User: The target is an HTH luxR-type domain-containing protein from Pedobacter.

Target sequence: MNEPGFQLSYFTRLKLSASEEWRWYSSSLKILARDAQNNVSHVLIYSFPMQLDANVKRKLERLQADQLFMLRHADRFDTLTSREREILQHQASGKTAQESADALFISEQTVKTHRKNIRAKLDSPSLPVLFQFARAFDLV

Starting nanobody, numbered sequentially rather than by an antibody scheme: EVQLVESGGGLVQAGESLRLSCAASGSLFIALDVGWYRQPPGKQREGVAAIALFAGAEYAESVKGRFAISKANAKNTVYLQMNSLRPEDTAVYYCKVIDLNGNYWGQGTQVTVSS

Computed backbone of the complex, before any changes:
């Protein structure tokens, strides 16, 4: 059930006319109303332009990529248990399976089983993609 | 309830083109992301192309320059133009829509590219 007052904040690039450069905007989407079937019927979207230097623009491109990744993979990520998220956090932070096992007070083999289950749930991602899950969903 | 229906698949020879369509039956409210995914034989489903509300079109490296995604909002339809097809493009192609009211997948359409 989506709660009243749900709000999604994101960064986007827009070009207001063909003669203008692309600009970054800070945008928010807020749910205002739902119909009788609990479907979203009204939203408010508002955007504010941002003044950014080149270093900040590159960082914002990374943040937009992470937000987009989160949007596209939330349904898979939501299948992870709390323990699996802890183990993913450990793996993305550079812990070995033994170090993760020690931190969680479980066997190394149990950690390896959880790692296998995590990869299955996340559609067997490459190592860089697995790390992107951890970053985009704020585990690290 | 929204249902997505893909069409336009088939058997073609290498180097030919196909255009896939994905039409939504029912009401989408705000499609935050629309995209095409494919599952090659014996492999896992992989992303092909997508358009997000707050970003432009993105493509897998293996299809850049050959495929083009577009959408017709008035028709609730998303398209995938596939040019210069190769045998490795053989897969079941699925469309996916992330809407404020839910994530939806199509049933898939087979694309087979022969030498």
């Amino acid at each position: 059930m989506n709660e009243p007052g749900f709000q999604l904040s994101y960064f986007t690039r827009l070009k207001l006319s063909a003669s203008e450069e692309w600009r970054w905007y800070s945008s928010s989407l807020k749910i205002l109303a739902r119909d009788a079937q609990n479907n979203v019927s009204h939203v408010l979207i508002y955007s504010f332009p941002m003044q950014l230097d080149a270093n900040v623009k590159r960082k914002l491109e990374r943040l937009q990529a992470d937000q987009l990744f989160m949007l596209r993979h939330a349904d898979r990520f939501d299948t992870l248990t709390s323990r699996e998220r802890e183990i993913l956090q450990h793996q993305a932070s550079g812990k070995t399976a033994q170090e993760s096992a020690d931190a969680l007070f479980i066997s190394e083999q149990t950690v390896k089983t959880h790692r296998k289950n995590i990869r299955a749930k996340l559609d067997s991602p490459s190592l860089p993609v697995l790390f992107q899950f951890a970053r985009a969903f704020d585990l690290v | 309830e929204v249902q997505l229906v893909e069409s336009g698949g088939g058997l073609v020879q290498a180097g030919e083109s196909l255009r896939l369509s994905c039409a939504a039956s029912g009401s989408l409210f705000i499609a935050l992301d629309v995209g095409w995914y494919r599952q090659p034989p014996g492999k896992q489903r992989e992303g092909v192309a997508a358009i997000a509300l707050f970003a432009g079109a993105e493509y897998a490296e293996s299809v850049k320059g050959r495929f083009a995604i577009s959408k017709a909002n008035a028709k609730n339809t998303v398209y995938l133009q596939m040019n210069s097809l190769r045998p490795e493009d053989t897969a079941v192609y699925y469309c996916k829509v992330i809407d404020l009211n839910g994530n939806y997948w199509g049933q898939g359409t087979q694309v087979t590219v022969s030498s």

All structures and binding effects here are computed predictions, not measurements. If the F29->W/L32->I/F54->H/A55->L mutant were built, would it beat the starting nanobody?

Reply: Probably not; it is predicted to fall short, with no reliable binding pose. The original F54, in CDR2, lies against target Y10, T12, Q64, L68 and L71. A more polar histidine may suit that largely greasy patch poorly, but any of the four substitutions could be responsible. The starting nanobody remains the working design.

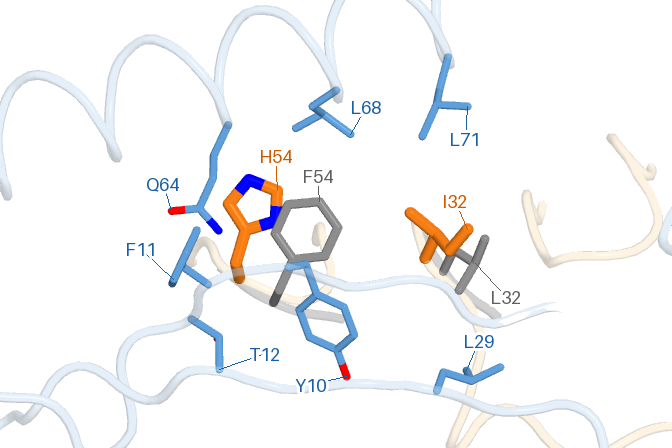
F54->H and L32->I near target Y10, L68 and L71, with old side chains gray, new ones orange and target residues blue. These views use one predicted model apiece and draw its polar contacts as dashes; a bond that most other predictions lack is treated as absent in the text.

User: How does F29->L/L32->I look for binding?

Reply: Unremarkable, with predicted binding about unchanged. In CDR1, leucine 29 keeps target V40 and S41 but loses V43, while isoleucine 32 only grazes target L71, where leucine sat snugly. These hydrophobic swaps seem tolerated, but neither is kept.

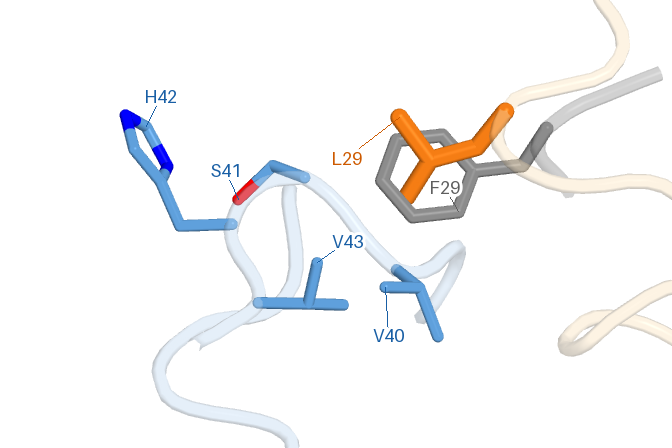
F29->L beside target V40, S41 and V43.

User: Is F29->W/N103->R better, worse or the same as the working design?

Reply: Better, by prediction. In CDR3, N103 only brushes target D75, whereas the longer arginine rests against it and hydrogen-bonds to the backbone of target L71. Tryptophan 29 retains just target V43. Elsewhere, binder L53 gains target Y10, while binder K96 loses its salt bridge to D75. Arginine's reach may help, though neither substitution is tested alone. Both enter the working design.

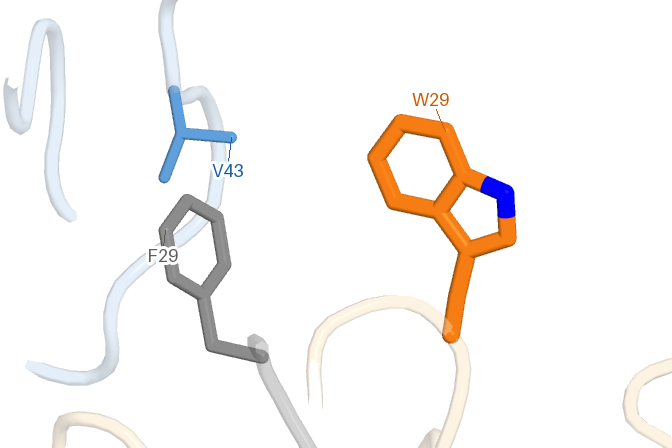
F29->W near target V43, with the old binder laid onto the new pose.

User: Would D33->E/A55->Y outcompete the working design for the target?

Reply: No, it is expected to lose badly, and no dependable pose emerges. Binder D33 forms a salt bridge with target R72, and the small A55 sits against target L68. A longer acid or a bulky ring might crowd these spots. Neither is kept.

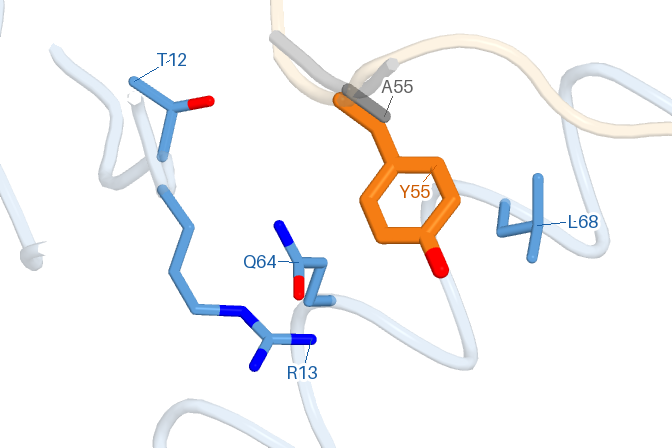
A55->Y near target T12, Q64 and L68.

User: If W29->Q/L53->F/F54->W/N101->D were built, would it beat the working design?

Reply: Most likely, yes, according to the predictions. Glutamine 29 trades target V43 for hydrogen bonds to target N39 and the V40 backbone. F53 keeps target Y10 and adds target L29, while W54 gains target L8 and gives up Q64. D101 replaces a backbone hydrogen bond to target N2 with a salt bridge to target R34. Larger rings on the hydrophobic patch and polar partners beside it plausibly work together. All four carry forward.

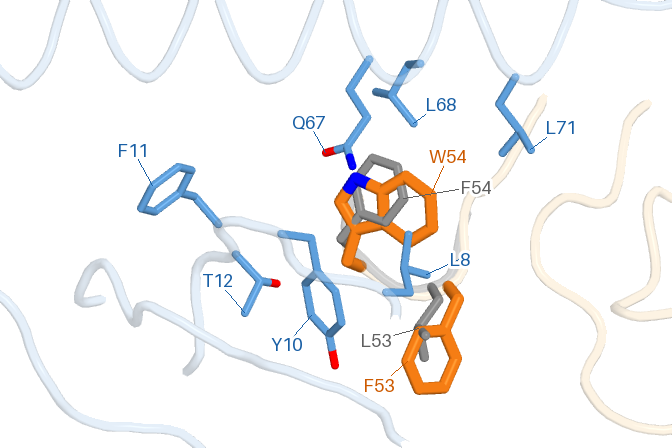
F54->W and L53->F among target L8, Y10, L68 and L71.

User: How does Q29->L/W54->F look?

Reply: Very poor; predicted binding deteriorates sharply, and the mutant cannot be placed with confidence. Leucine cannot make glutamine's side-chain hydrogen bonds, and phenylalanine offers less surface than tryptophan. Either could matter, and the working design stands.

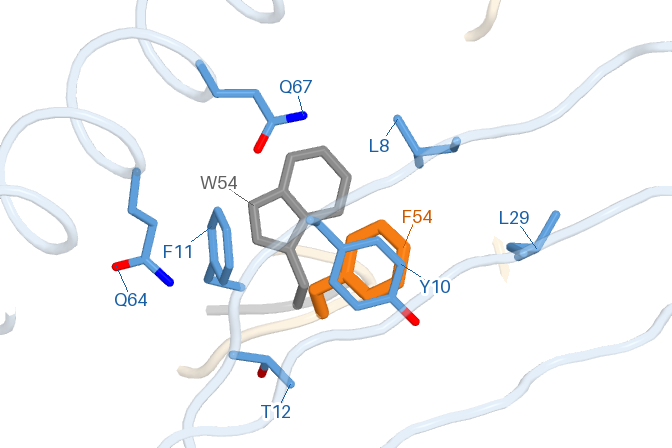
W54->F near target L8, Y10 and Q67, with the mutant laid onto the earlier pose.

User: Is I51->V/L100->E better, worse or the same?

Reply: Worse, as modelled. Binder position 51 skims target R72 either way. Glutamate 100 keeps leucine's contacts with target F6 and I31 and adds a salt bridge to R34, but binder Q29 loses its hydrogen bonds. That loss, or a charge against greasy residues, may outweigh the new bridge. Both substitutions are dropped.

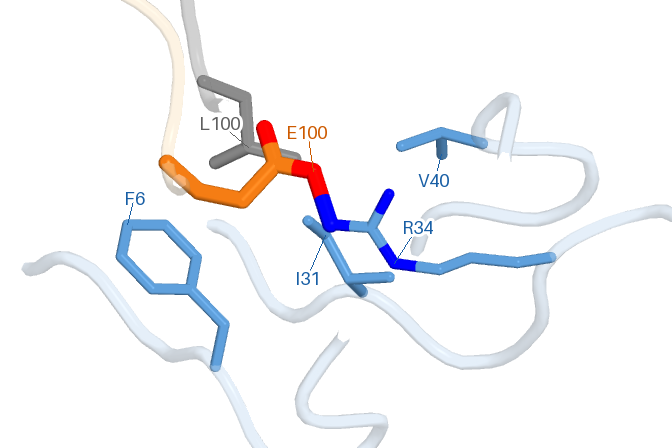
L100->E beside target F6, I31 and R34.

User: Would L32->V/F53->L/I98->V/R103->I outcompete the working design?

Reply: No, it is predicted to lose by a wide margin. V32 loosens from target L71, L53 scarcely reaches target Y10 and L29, and V98 loses target R72. I103 lies against target A74 and D75 without arginine's hydrogen bond to the L71 backbone. Shrinking so many side chains probably leaves the interface underfilled, and none is kept.

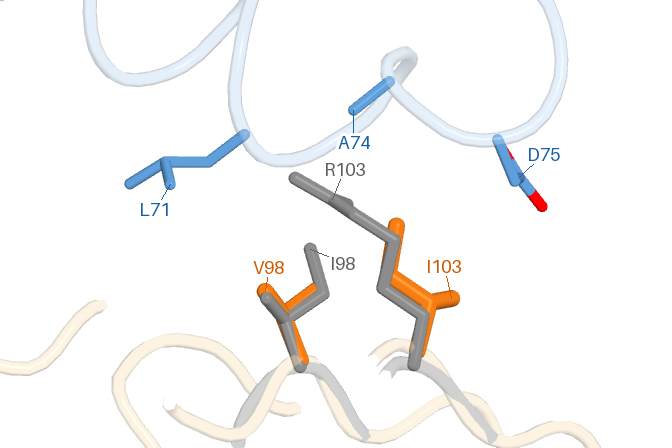
R103->I and I98->V near target L71, A74 and D75, with the old binder laid onto the new pose.

User: If Q29->F/D101->N were built, would it beat the working design?

Reply: Probably not; its computed binding falls short. Phenylalanine 29 finds no lasting contact to replace glutamine's hydrogen bonds, and neutral N101 reduces the salt bridge with target R34 to a hydrogen bond. Both plausibly cost something, so Q29 and D101 stay.

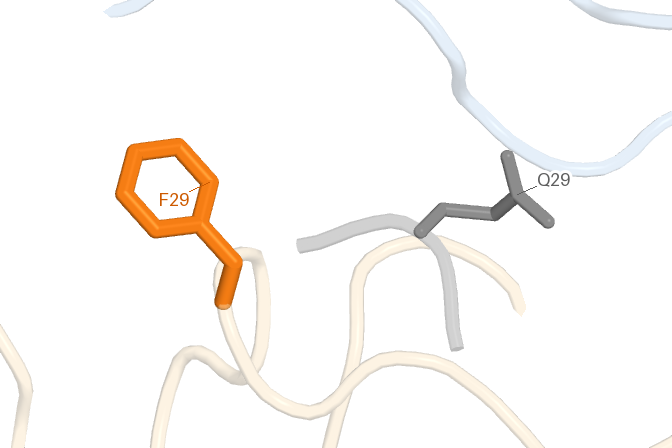
Q29->F, with the old binder laid onto the new pose and no target residue near enough to draw.

User: How does F53->H/R103->N look?

Reply: Very poor; modelled binding drops steeply. Histidine 53 hydrogen-bonds to target Y10 but loses target L29. Asparagine 103 touches target D75 without bonding to the L71 backbone, and binder Q29 loses its hydrogen bonds too. The new polar contact apparently cannot compensate, and the mutant is set aside.

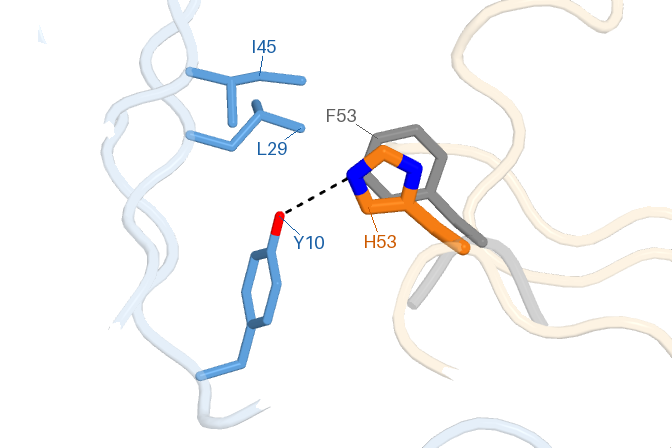
F53->H beside target Y10, L29 and I45.

User: Is I30->L/D101->G better, worse or the same?

Reply: Worse, the predictions say. Binder residue 30 shifts from target L29 to V43, and glycine 101 has no side chain to pair with target R34. Binder Q29 again loses its hydrogen bonds. Added hydrophobic contacts elsewhere seem not to repay these polar losses, and the working design is unchanged.

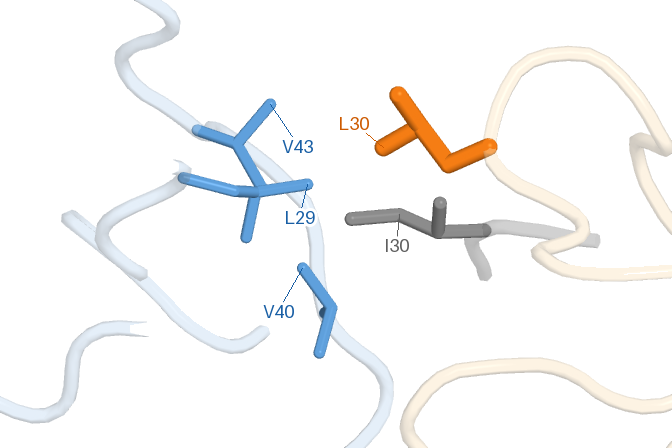
I30->L near target L29, V40 and V43.

User: Would K96->R/L100->I outcompete the working design?

Reply: Yes, it is predicted to. Arginine 96 keeps lysine's hydrogen bond to the backbone of target R72 and also presses against that residue. Isoleucine 100 meets target F6 and I31 just as leucine does. A closer fit is plausible, but the contacts change little and do not settle which substitution helps. Both join the working design.

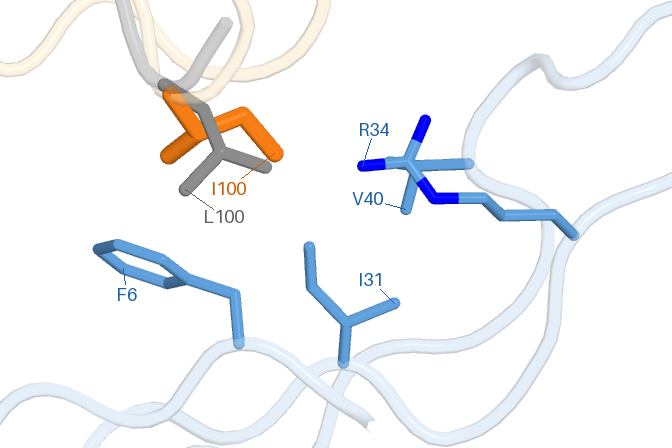
L100->I beside target F6 and I31.

User: If W54->L/I100->Y were built, would it beat the working design?

Reply: Probably not; it is expected to fall far short. Leucine 54 loses tryptophan's contacts with target L8, L68 and L71. Tyrosine 100 spreads onto target L29, V40 and V43, while binder Q29 loses its hydrogen bonds. Leucine may underfill its patch, and tyrosine may disturb CDR1. Neither is kept.

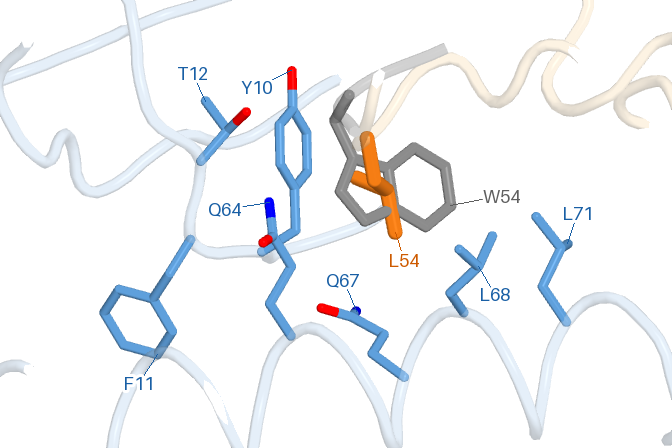
W54->L among target Y10, Q67, L68 and L71.

User: How does A50->Q/A52->D look?

Reply: Very poor; computed binding is much weaker. Both alanines make only glancing contact, whereas Q50 leans on target R72, and D52 meets target L68 and forms a salt bridge with R72. These gains do not explain the result. Binder D33 no longer nestles against R72, so crowding or burial of polar groups is possible. The alanines stay.

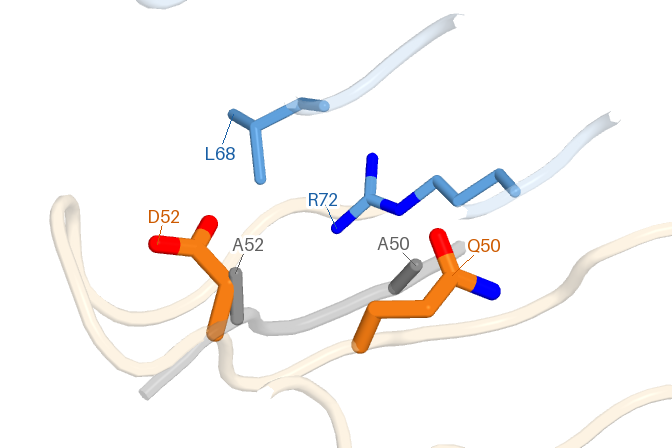
A52->D and A50->Q beside target L68 and R72.

User: Is F53->Y/W54->F better, worse or the same?

Reply: About the same, by prediction. Tyrosine 53 holds the same target Y10 and L29. Phenylalanine 54 loses target L71 but keeps the rest of the patch and adds a backbone hydrogen bond to target Q64. This aromatic pair seems an adequate alternative, but the working design keeps F53 and W54.

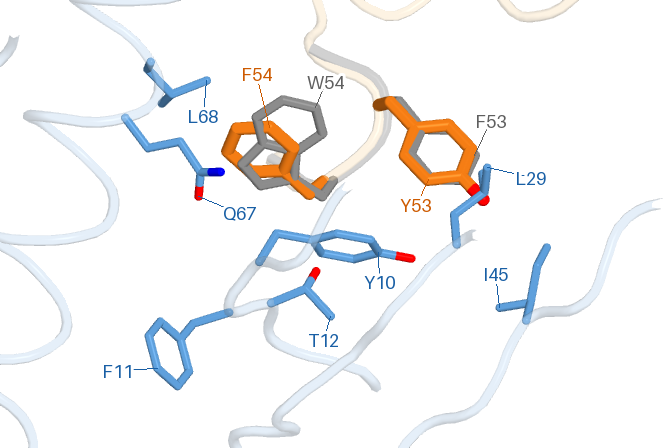
W54->F and F53->Y near target Y10, L29, Q67 and L68.

User: Would Q29->L/W54->F, now on the design carrying R96 and I100, outcompete it?

Reply: No, it is again predicted to lose heavily, without a trustworthy pose. Since F54 is tolerated alongside Y53, suspicion falls on losing binder Q29's hydrogen bonds. That remains an inference and may depend on context, because leucine 29 is tolerated in place of the starting phenylalanine. The working design stands.

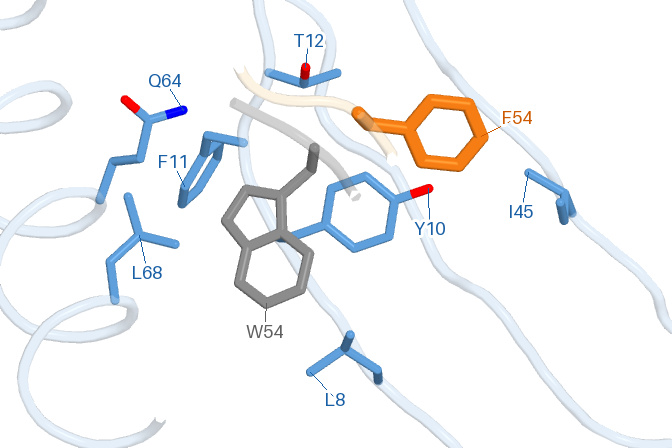
W54->F near target L8, Y10 and L68, with the mutant laid onto the earlier pose.

User: If I30->T/D33->E/W54->F/I100->L were built, would it beat the working design?

Reply: Probably not; it is modelled as far weaker. Threonine 30 moves from target L29 to V43, E33 preserves the salt bridge to target R72, and F54 loses target L8 and L71. L100 adds target L29 and V40, while binder Q29 loses its hydrogen bonds. A shifted CDR1 may contribute, but no single substitution can be blamed, and none is kept.

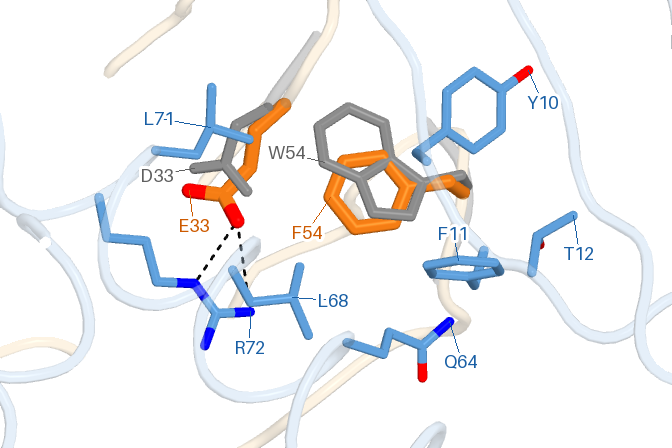
W54->F and D33->E near target Y10, L68, L71 and R72.

User: Which design comes out best overall?

Reply: The one carrying F29->Q/L53->F/F54->W/K96->R/L100->I/N101->D/N103->R. It is predicted to bind far better than the start, with moderate confidence in its modelled interface.

Final sequence: EVQLVESGGGLVQAGESLRLSCAASGSLQIALDVGWYRQPPGKQREGVAAIAFWAGAEYAESVKGRFAISKANAKNTVYLQMNSLRPEDTAVYYCRVIDIDGRYWGQGTQVTVSS

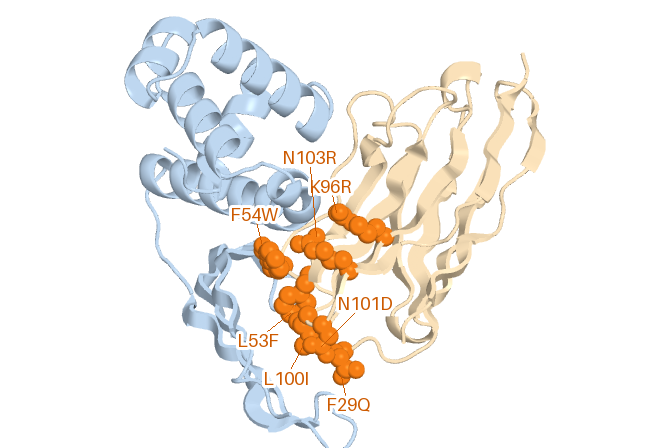
The final complex, with the target pale blue, the binder pale orange and side chains that differ from the start as orange spheres.

User: What does this target want from a binder?

Reply: The predictions favor a filled hydrophobic center with polar partners around it, though every mutant combines substitutions, so individual roles are inferred. Hydrophobic aromatics at binder 53 and 54 cover target L8, Y10, L29 and L68. Binder L32 and I98 meet target L71, and an aliphatic residue at 100 suits target F6 and I31.

Around these, they favor glutamine at 29 for target N39 and the V40 backbone, aspartate at 101 for target R34, and arginines at 96 and 103 for the backbone of target R72 and L71. Binder D33 and E58 pair with the charge of target R72.

They disfavor shrinking the central side chains together, histidine at 53 or 54, glutamate at 100, and enlarging the alanines at 50, 52 and 55. A new salt bridge is no guarantee of improvement, and loss of binder Q29's hydrogen bonds repeatedly accompanies weaker predicted binding.